Mutating a nanobody against a HigA family antidote protein

The target is the addiction module antidote protein, HigA family, from the Telluria group.

Target sequence: MRTRLEEIHPGEILLAEFLQPLGLTISQLAQEIEVGQEVLATVVDRREAITADLAQRLGKRFKVSAQFWLNLQAEYDKRMLLGHLLP

Starting nanobody, numbered sequentially rather than by an antibody scheme: QVQLVESGGGLVQAGGSLRLSCAASGFTFSINIMWWYRQAPGKEREWVAAISGISGRIWYADSVKGRFTISRDNAKNTVYLQMNSLKPEDTAVYYCNVMPYSPDVPSGNYWGQGTQVTVSA

The predicted pose of the binder on its target:
């Protein structure tokens, strides 16, 4: 059973607040920011973290700071760590 | 510029309820995600709840799910946290937070001054 559905992953924010409202697909975004589709797909699917490089590319594309994405990732990582350490 | 002002904290008995408000100004409230955090003495600040500006999504930390309800009123530039079934472990300073998208506001992580919630056994 997956107990982390309530934790906010940066990929969920990217999908819900940016891609869907703009009508922008993963394929289109990958092309625009020059990254592999798998890089974005795995982040959107909450399987991989946002790297510093990806955060910069996303920040530039959506006119938010790279630190916005890095803060979201750091908070998610902290919550996931606490979930593994607490009963 | 960016200002977040929390209110509604206080002393309440376990099992009781409180409603927190956060009045926001200096940025485009309706498009931004609004966050609630809390910090108990001697502990790190922890995330509590978030509410989307655009998609209408709402998120809760496991520790408050089912007991707390976040909501927003875009007409009043205000985010709320309704806290029910309060426990002594909910005792903390509660903070409202935003990381604005808009390029017209400096990049940053903005916090209110906090409002104290104290839950007596």
């Amino acid at each position: 059973m997956r107990t982390r559905l309530e934790e906010i992953h940066p990929g969920e924010i990217l999908l819900a607040e940016f891609l869907q409202p703009l009508g922008l697909t993963i394929s289109q975004l990958a092309q625009e920011i020059e990254v592999g589709q798998e890089v974005l797909a795995t982040v959107v699917d909450r399987r991989e973290a946002i790297t510093a490089d990806l955060a910069q590319r996303l920040g530039k594309r959506f006119k938010v700071s790279a630190q916005f994405w890095l803060n979201l990732q750091a908070e998610y990582d902290k919550r996931m760590l606490l979930g593994h350490l607490l009963p | 510029q960016v200002q977040l002002v929390e209110s509604g904290g206080g002393l309440v008995q376990a099992g009781g309820s409180l409603r927190l408000s956060c009045a926001a100004s200096g940025f485009t409230f309706s498009i931004n995600i609004m966050w609630w955090y809390r910090q108990a003495p001697g502990k790190e600040r922890e995330w509590v709840a978030a509410i989307s500006g655009i998609s209408g999504r709402i998120w809760y930390a496991d520790s408050v799910k089912g007991r707390f309800t976040i909501s927003r009123d875009n007409a009043k530039n205000t985010v709320y946290l309704q806290m029910n079934s309060l426990k002594p472990e909910d005792t903390a300073v509660y903070y409202c937070n935003v990381m604005p998208y808009s390029p017209d506001v400096p990049s940053g992580n903005y916090w209110g001054q906090g409002t104290q919630v104290t839950v007596s056994a």

Every structure and outcome here comes from computation, not from measurement in an assay.

With the starting nanobody as the reference, the best design so far, what does P103L+G108Y in CDR3 do?

Prediction: The mutant is a poorer predicted binder. Neither P103 nor G108 has a stable contact with the target, and the mutant cannot be placed reliably, so the contacts do not explain the loss. The reference stays.

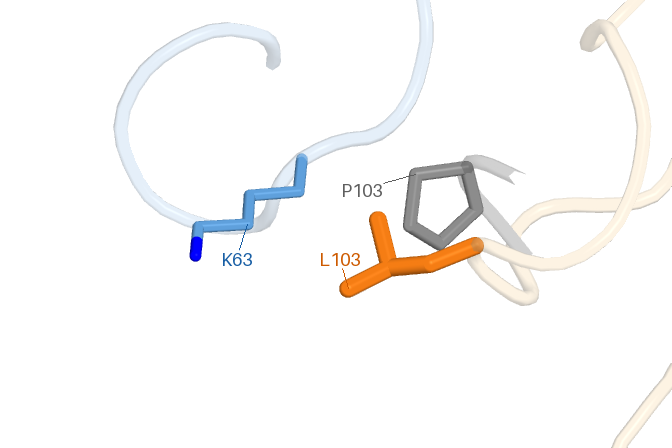
P103L overlaid on the reference pose, with the old side chain gray, the new one orange and target K63 blue. Throughout, dashed lines are the polar contacts of just the one model drawn; the description keeps to bonds found in a majority of the models.

What happens with S102D, which adds a negative charge to CDR3?

Prediction: Computed binding goes down, and serine stays. S102 makes no lasting contact, and the mutant's binding mode is uncertain. A carboxylate may be unwelcome near a glutamate-rich site, but no specific contact shows this.

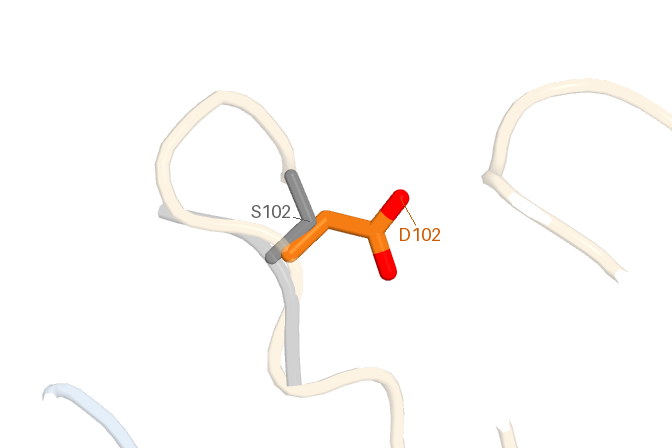
S102D overlaid on the reference pose, with no target residue near enough to draw.

How does S52A+W59I+Y101F compare with the reference?

Prediction: Predicted affinity falls sharply. In the reference, S52 hydrogen-bonds to target E17, W59 lies against target I8, E12 and I13 and hydrogen-bonds to E12, and Y101 rests on target F18, V64 and F68. The mutant gives no reliable complex and is dropped. Losing two hydroxyls and a broad indole plausibly costs both polar bonds and packing, but no one mutation can be blamed.

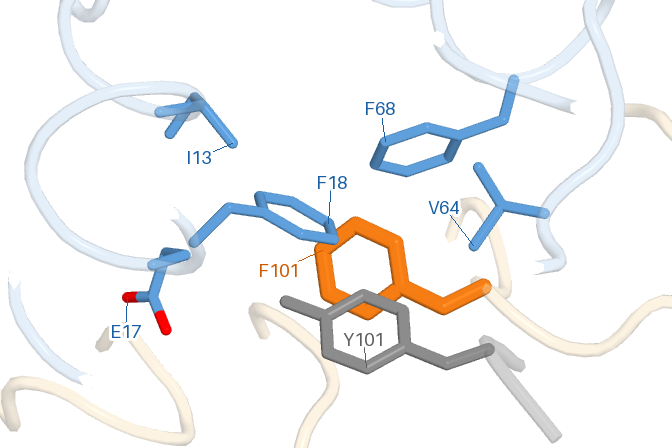
Y101F beside target I13, E17, F18, V64 and F68.

What follows from S52G+Y101M+G108Y?

Prediction: Predicted affinity rises, making this the new reference. G52 gives up the serine's hydrogen bond to target E17, but the backbone of neighboring G53 gains one. M101 covers the same hydrophobic target patch as the tyrosine, and Y108 only grazes target N71. Binder S107 gains a hydrogen bond to target S65, while binder D62 comes near the like-charged target E6. The credit cannot yet be divided among the mutations.

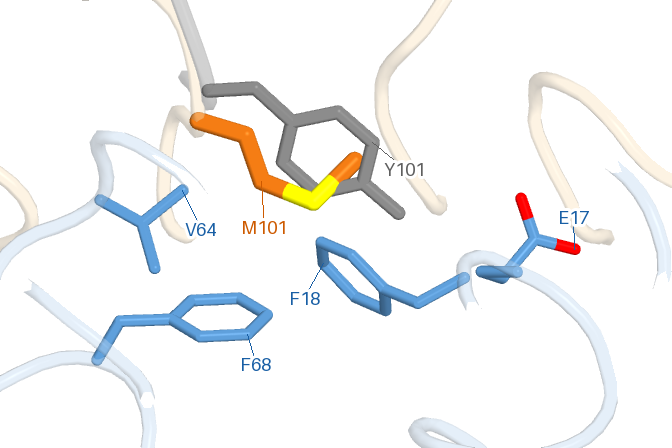
Y101M with target E17, F18, V64 and F68.

What if M101Y alone restores the tyrosine?

Prediction: Computed binding goes down, so M101 is kept. Both side chains contact target F18, V64 and F68, but the mutant loses a hydrogen bond from binder Y37 to target E75. This isolates a benefit of methionine, whose flexible chain may fit the patch better than a rigid ring.

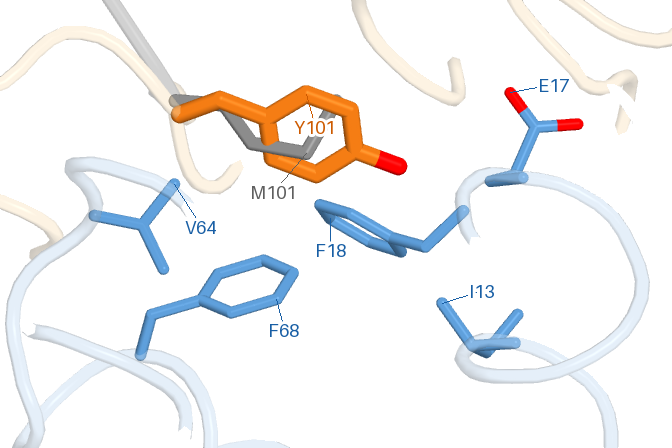
M101Y with target I13, E17, F18, V64 and F68.

How does the present reference respond to P103L by itself?

Prediction: The mutant is a far better predicted binder and becomes the reference. Proline only brushes target K63, whereas leucine settles against target K63, V64 and S65, probably extending the nonpolar contact beside binder M101. Binder W59 also gains packing with target E12 and A16, and binder M99 with target E75, though binder S107 leaves target F68. Since P103L+G108Y fares poorly in the starting nanobody, the benefit seems to depend on G52, M101 or both.

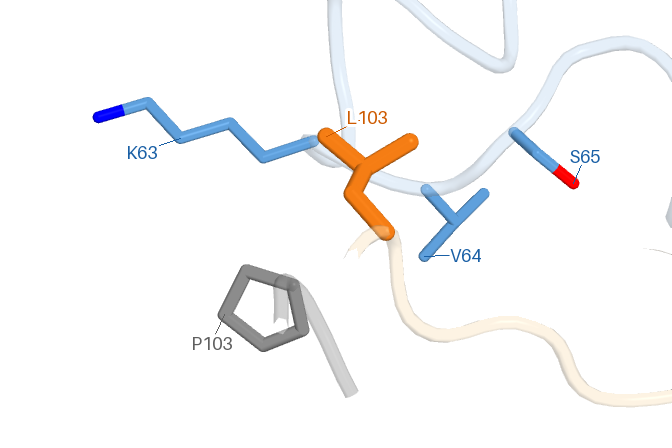
P103L beside target K63, V64 and S65.

Does P100A, at another CDR3 proline, change anything?

Prediction: Computed binding is essentially unchanged, and the reference keeps P100. Proline and alanine both make only glancing contact with target S65 and F68, which suggests that the ring contributes little to the interface.

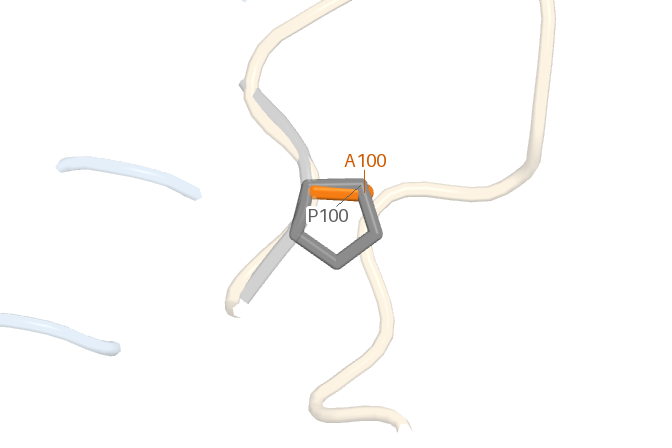
P100A, with no target residue close enough to be shown.

What is the effect of S55P+I58T in CDR2?

Prediction: Computed binding goes up, and both mutations join the reference. S55 hydrogen-bonds to target E17 through backbone and side chain, while P55 hardly reaches it, and binder I33 and I54 lose their contacts with E17 too. Position 58 has no stable contact before or after. Elsewhere, binder Y37 trades a hydrogen bond to target R79 for one to target E7 and now lies against both. A small shift in seating may outweigh the lost bonds, though neither mutation is tested alone.

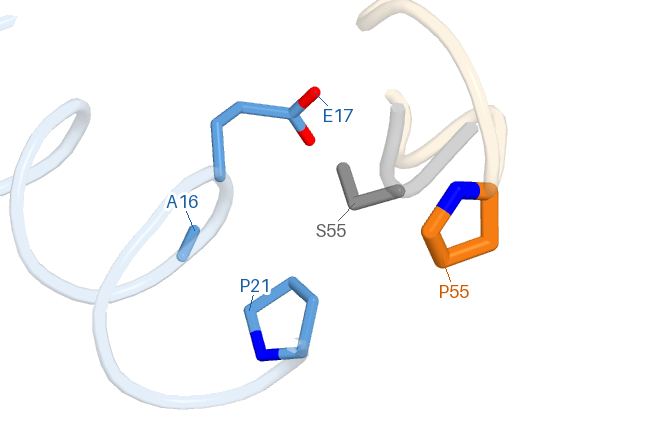
S55P near target A16, E17 and P21.

How does M101L, one aliphatic side chain for another, fare?

Prediction: Predicted affinity falls steeply, and methionine stays. Leucine still meets target F18, V64 and F68, but lacks the backbone-to-backbone hydrogen bond that M101 makes with target S65. Binder Y37 also loses its hold on target E7 and R79. Hydrophobicity alone appears insufficient, and a branched chain may seat the loop differently.

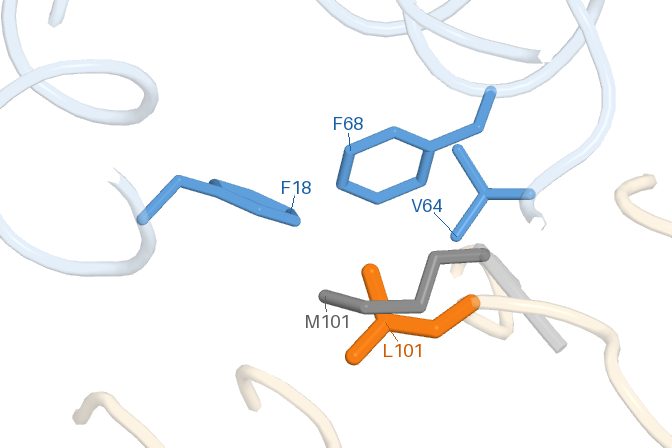
M101L against target F18, V64 and F68.

What does G53N+L103F+N109K do?

Prediction: This is a much poorer predicted binder, and it is set aside. In the reference, the G53 backbone bonds to target E17, L103 sits against target V64 and S65, and N109 hydrogen-bonds to target E75. Each replacement is larger and could disturb its site, but without a trustworthy model of the complex the cause stays open.

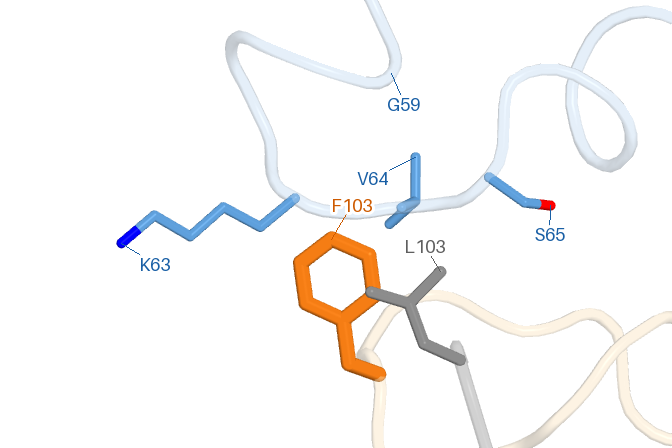
L103F with target G59, K63, V64 and S65.

Where does M99Q+M101F lead?

Prediction: Computed binding goes far down, so both methionines remain. M99 lies along target N71, L72 and E75, and M101 occupies the hydrophobic patch while bonding to target S65. The mutant finds no dependable placement. Glutamine may be too polar at 99, and a ring at 101 may fit poorly as tyrosine seems to, but the two effects are not separated.

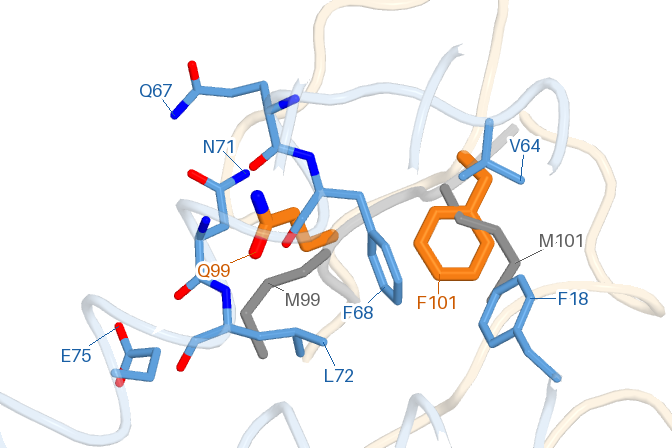
M99Q+M101F overlaid on the reference pose, with target F18, V64, Q67, F68, N71, L72 and E75.

What if L103P+Y108G returns two CDR3 positions to their starting residues?

Prediction: Predicted affinity falls a long way, and the reference stands. The mutations remove the leucine that meets target V64 and S65 and the tyrosine that skims target N71, leaving the binding mode unresolved. The earlier single mutation at 103 points to the leucine as a likely cause, without excluding a role for Y108.

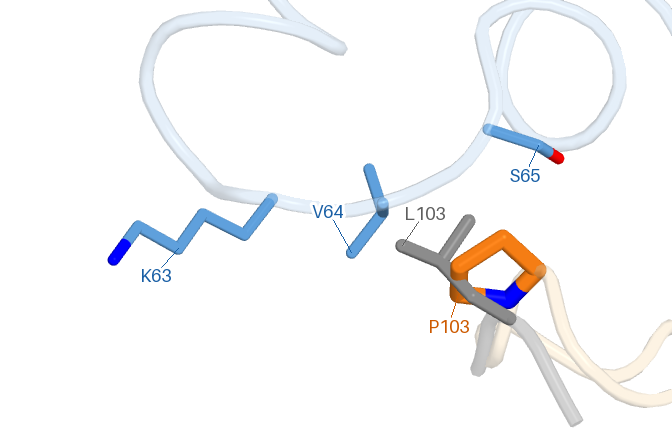
L103P beside target K63, V64 and S65.

How does histidine perform at that position, in L103H?

Prediction: The mutant is a far poorer predicted binder, and leucine is retained. Histidine still contacts target V64 and S65, yet binder Y37 loses target E7, and binder R45 loses its backbone hydrogen bond to target R79. A flat, polar ring may suit this surface less well, with effects that reach the framework.

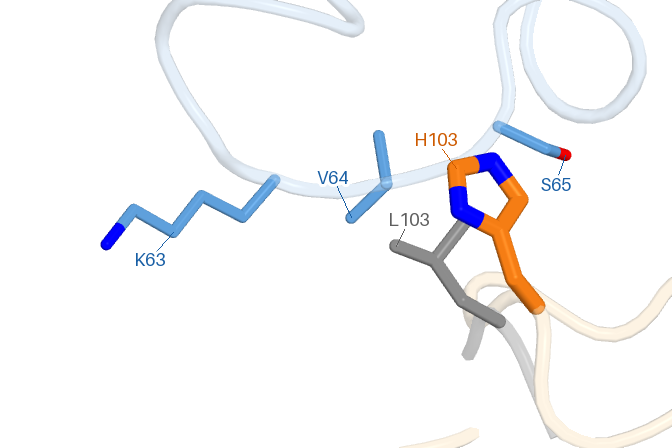
L103H with target K63, V64 and S65.

What does M101Y do now that the reference carries P55, T58 and L103?

Prediction: Computed binding drops heavily, and M101 stays. Methionine supplies packing against target F18, V64 and F68 and the backbone bond to target S65, while the tyrosine mutant cannot be positioned with confidence. The penalty is larger than before, perhaps because the loop now has less room to accommodate a ring.

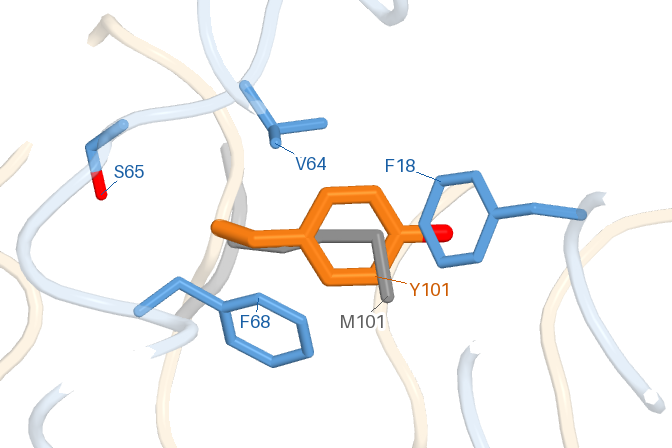
M101Y among target F18, V64, S65 and F68.

What comes of L103I+S107N+N109R?

Prediction: Predicted affinity falls greatly, and none of these mutations is kept. Isoleucine loses leucine's contact with target V64 and S65. N107 preserves the serine's hydrogen bonds to target S65 and N71 but leans on target F68 instead of Q67, and R109 replaces a hydrogen bond to target E75 with a salt bridge. Packing also shifts around binder I33, W35, Y37, W59 and M99. The salt bridge evidently does not compensate. Isoleucine's branching next to the backbone is a plausible cause, though it is not isolated.

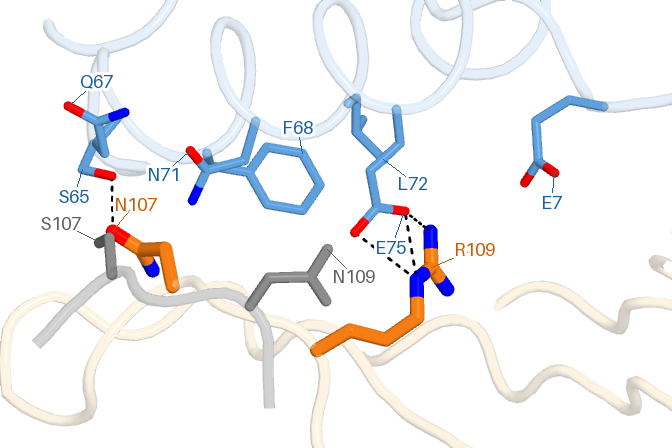
S107N+N109R with target E7, S65, Q67, F68, N71, L72 and E75.

How does P55S+M101Y+L103P compare?

Prediction: It is a much poorer predicted binder, so the reference holds. S55 regains its hydrogen bonds to target E17, but Y101 lacks the backbone bond to target S65 despite covering the patch, and P103 makes no lasting contact. Binder Y37 moves from target E7 and R79 to E75. The restored CDR2 bonds seem to count for less than the CDR3 fit.

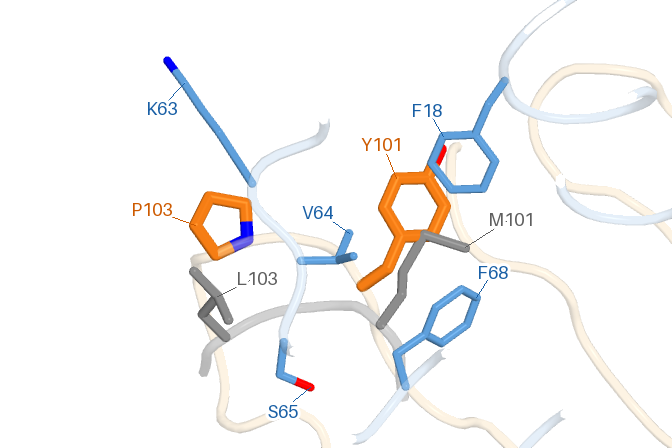
M101Y+L103P with target F18, K63, V64, S65 and F68.

What about G52S+P55S+M101Y, which leaves L103 in place?

Prediction: Computed binding goes down sharply, and the reference is unchanged. G52 and P55 only lightly touch target E17, so serines could in principle add hydrogen bonds, but no credible complex emerges. Losing the fit of M101 against the hydrophobic patch could be enough to explain this, since M101Y alone is also very costly.

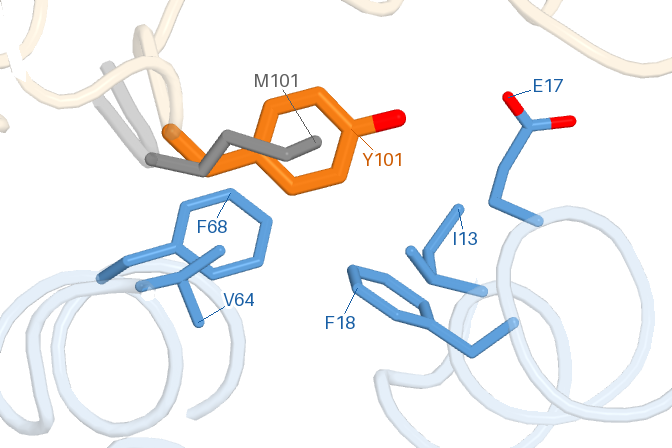
M101Y near target I13, E17, F18, V64 and F68.

The best design overall carries S52G+S55P+I58T+Y101M+P103L+G108Y. It is a far better predicted binder than the starting nanobody, and its interface is modelled with confidence.

Final sequence: QVQLVESGGGLVQAGGSLRLSCAASGFTFSINIMWWYRQAPGKEREWVAAIGGIPGRTWYADSVKGRFTISRDNAKNTVYLQMNSLKPEDTAVYYCNVMPMSLDVPSYNYWGQGTQVTVSA

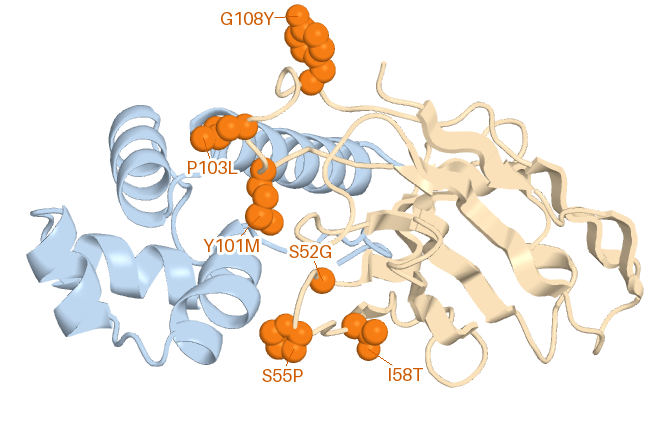
The whole final complex, with the target pale blue, the binder pale orange and the side chains that differ from the start as orange spheres.

What, then, does this target want from a binder? The predictions most clearly favor two nonpolar side chains of particular shape in CDR3. Position 101 does best as a flexible, unbranched methionine against target F18, V64 and F68, with its backbone bonded to target S65. Position 103 does best as leucine against target V64 and S65, a benefit seen with G52 and M101 present. Around them, binder M99 lies along target N71, L72 and E75, while the small polar S107 and N109 hydrogen-bond to target S65 and E75, respectively.

Outside CDR3, the favored model uses aromatic side chains: binder W35, W47 and W59 surround target I8, W59 also bonds to target E12, and binder Y37 engages target E7 and R79. The backbone of binder G53 holds target E17. None of these positions is mutated alone, so their individual importance is less certain.

The predictions disfavor aromatic rings or leucine at 101, proline or histidine at 103, and aspartate at 102. Phenylalanine and isoleucine at 103 are also doubtful, though they appear only in combinations. Extra hydrogen bonds to target E17 or a salt bridge to target E75 do not rescue predicted affinity in mutants that give up the CDR3 fit.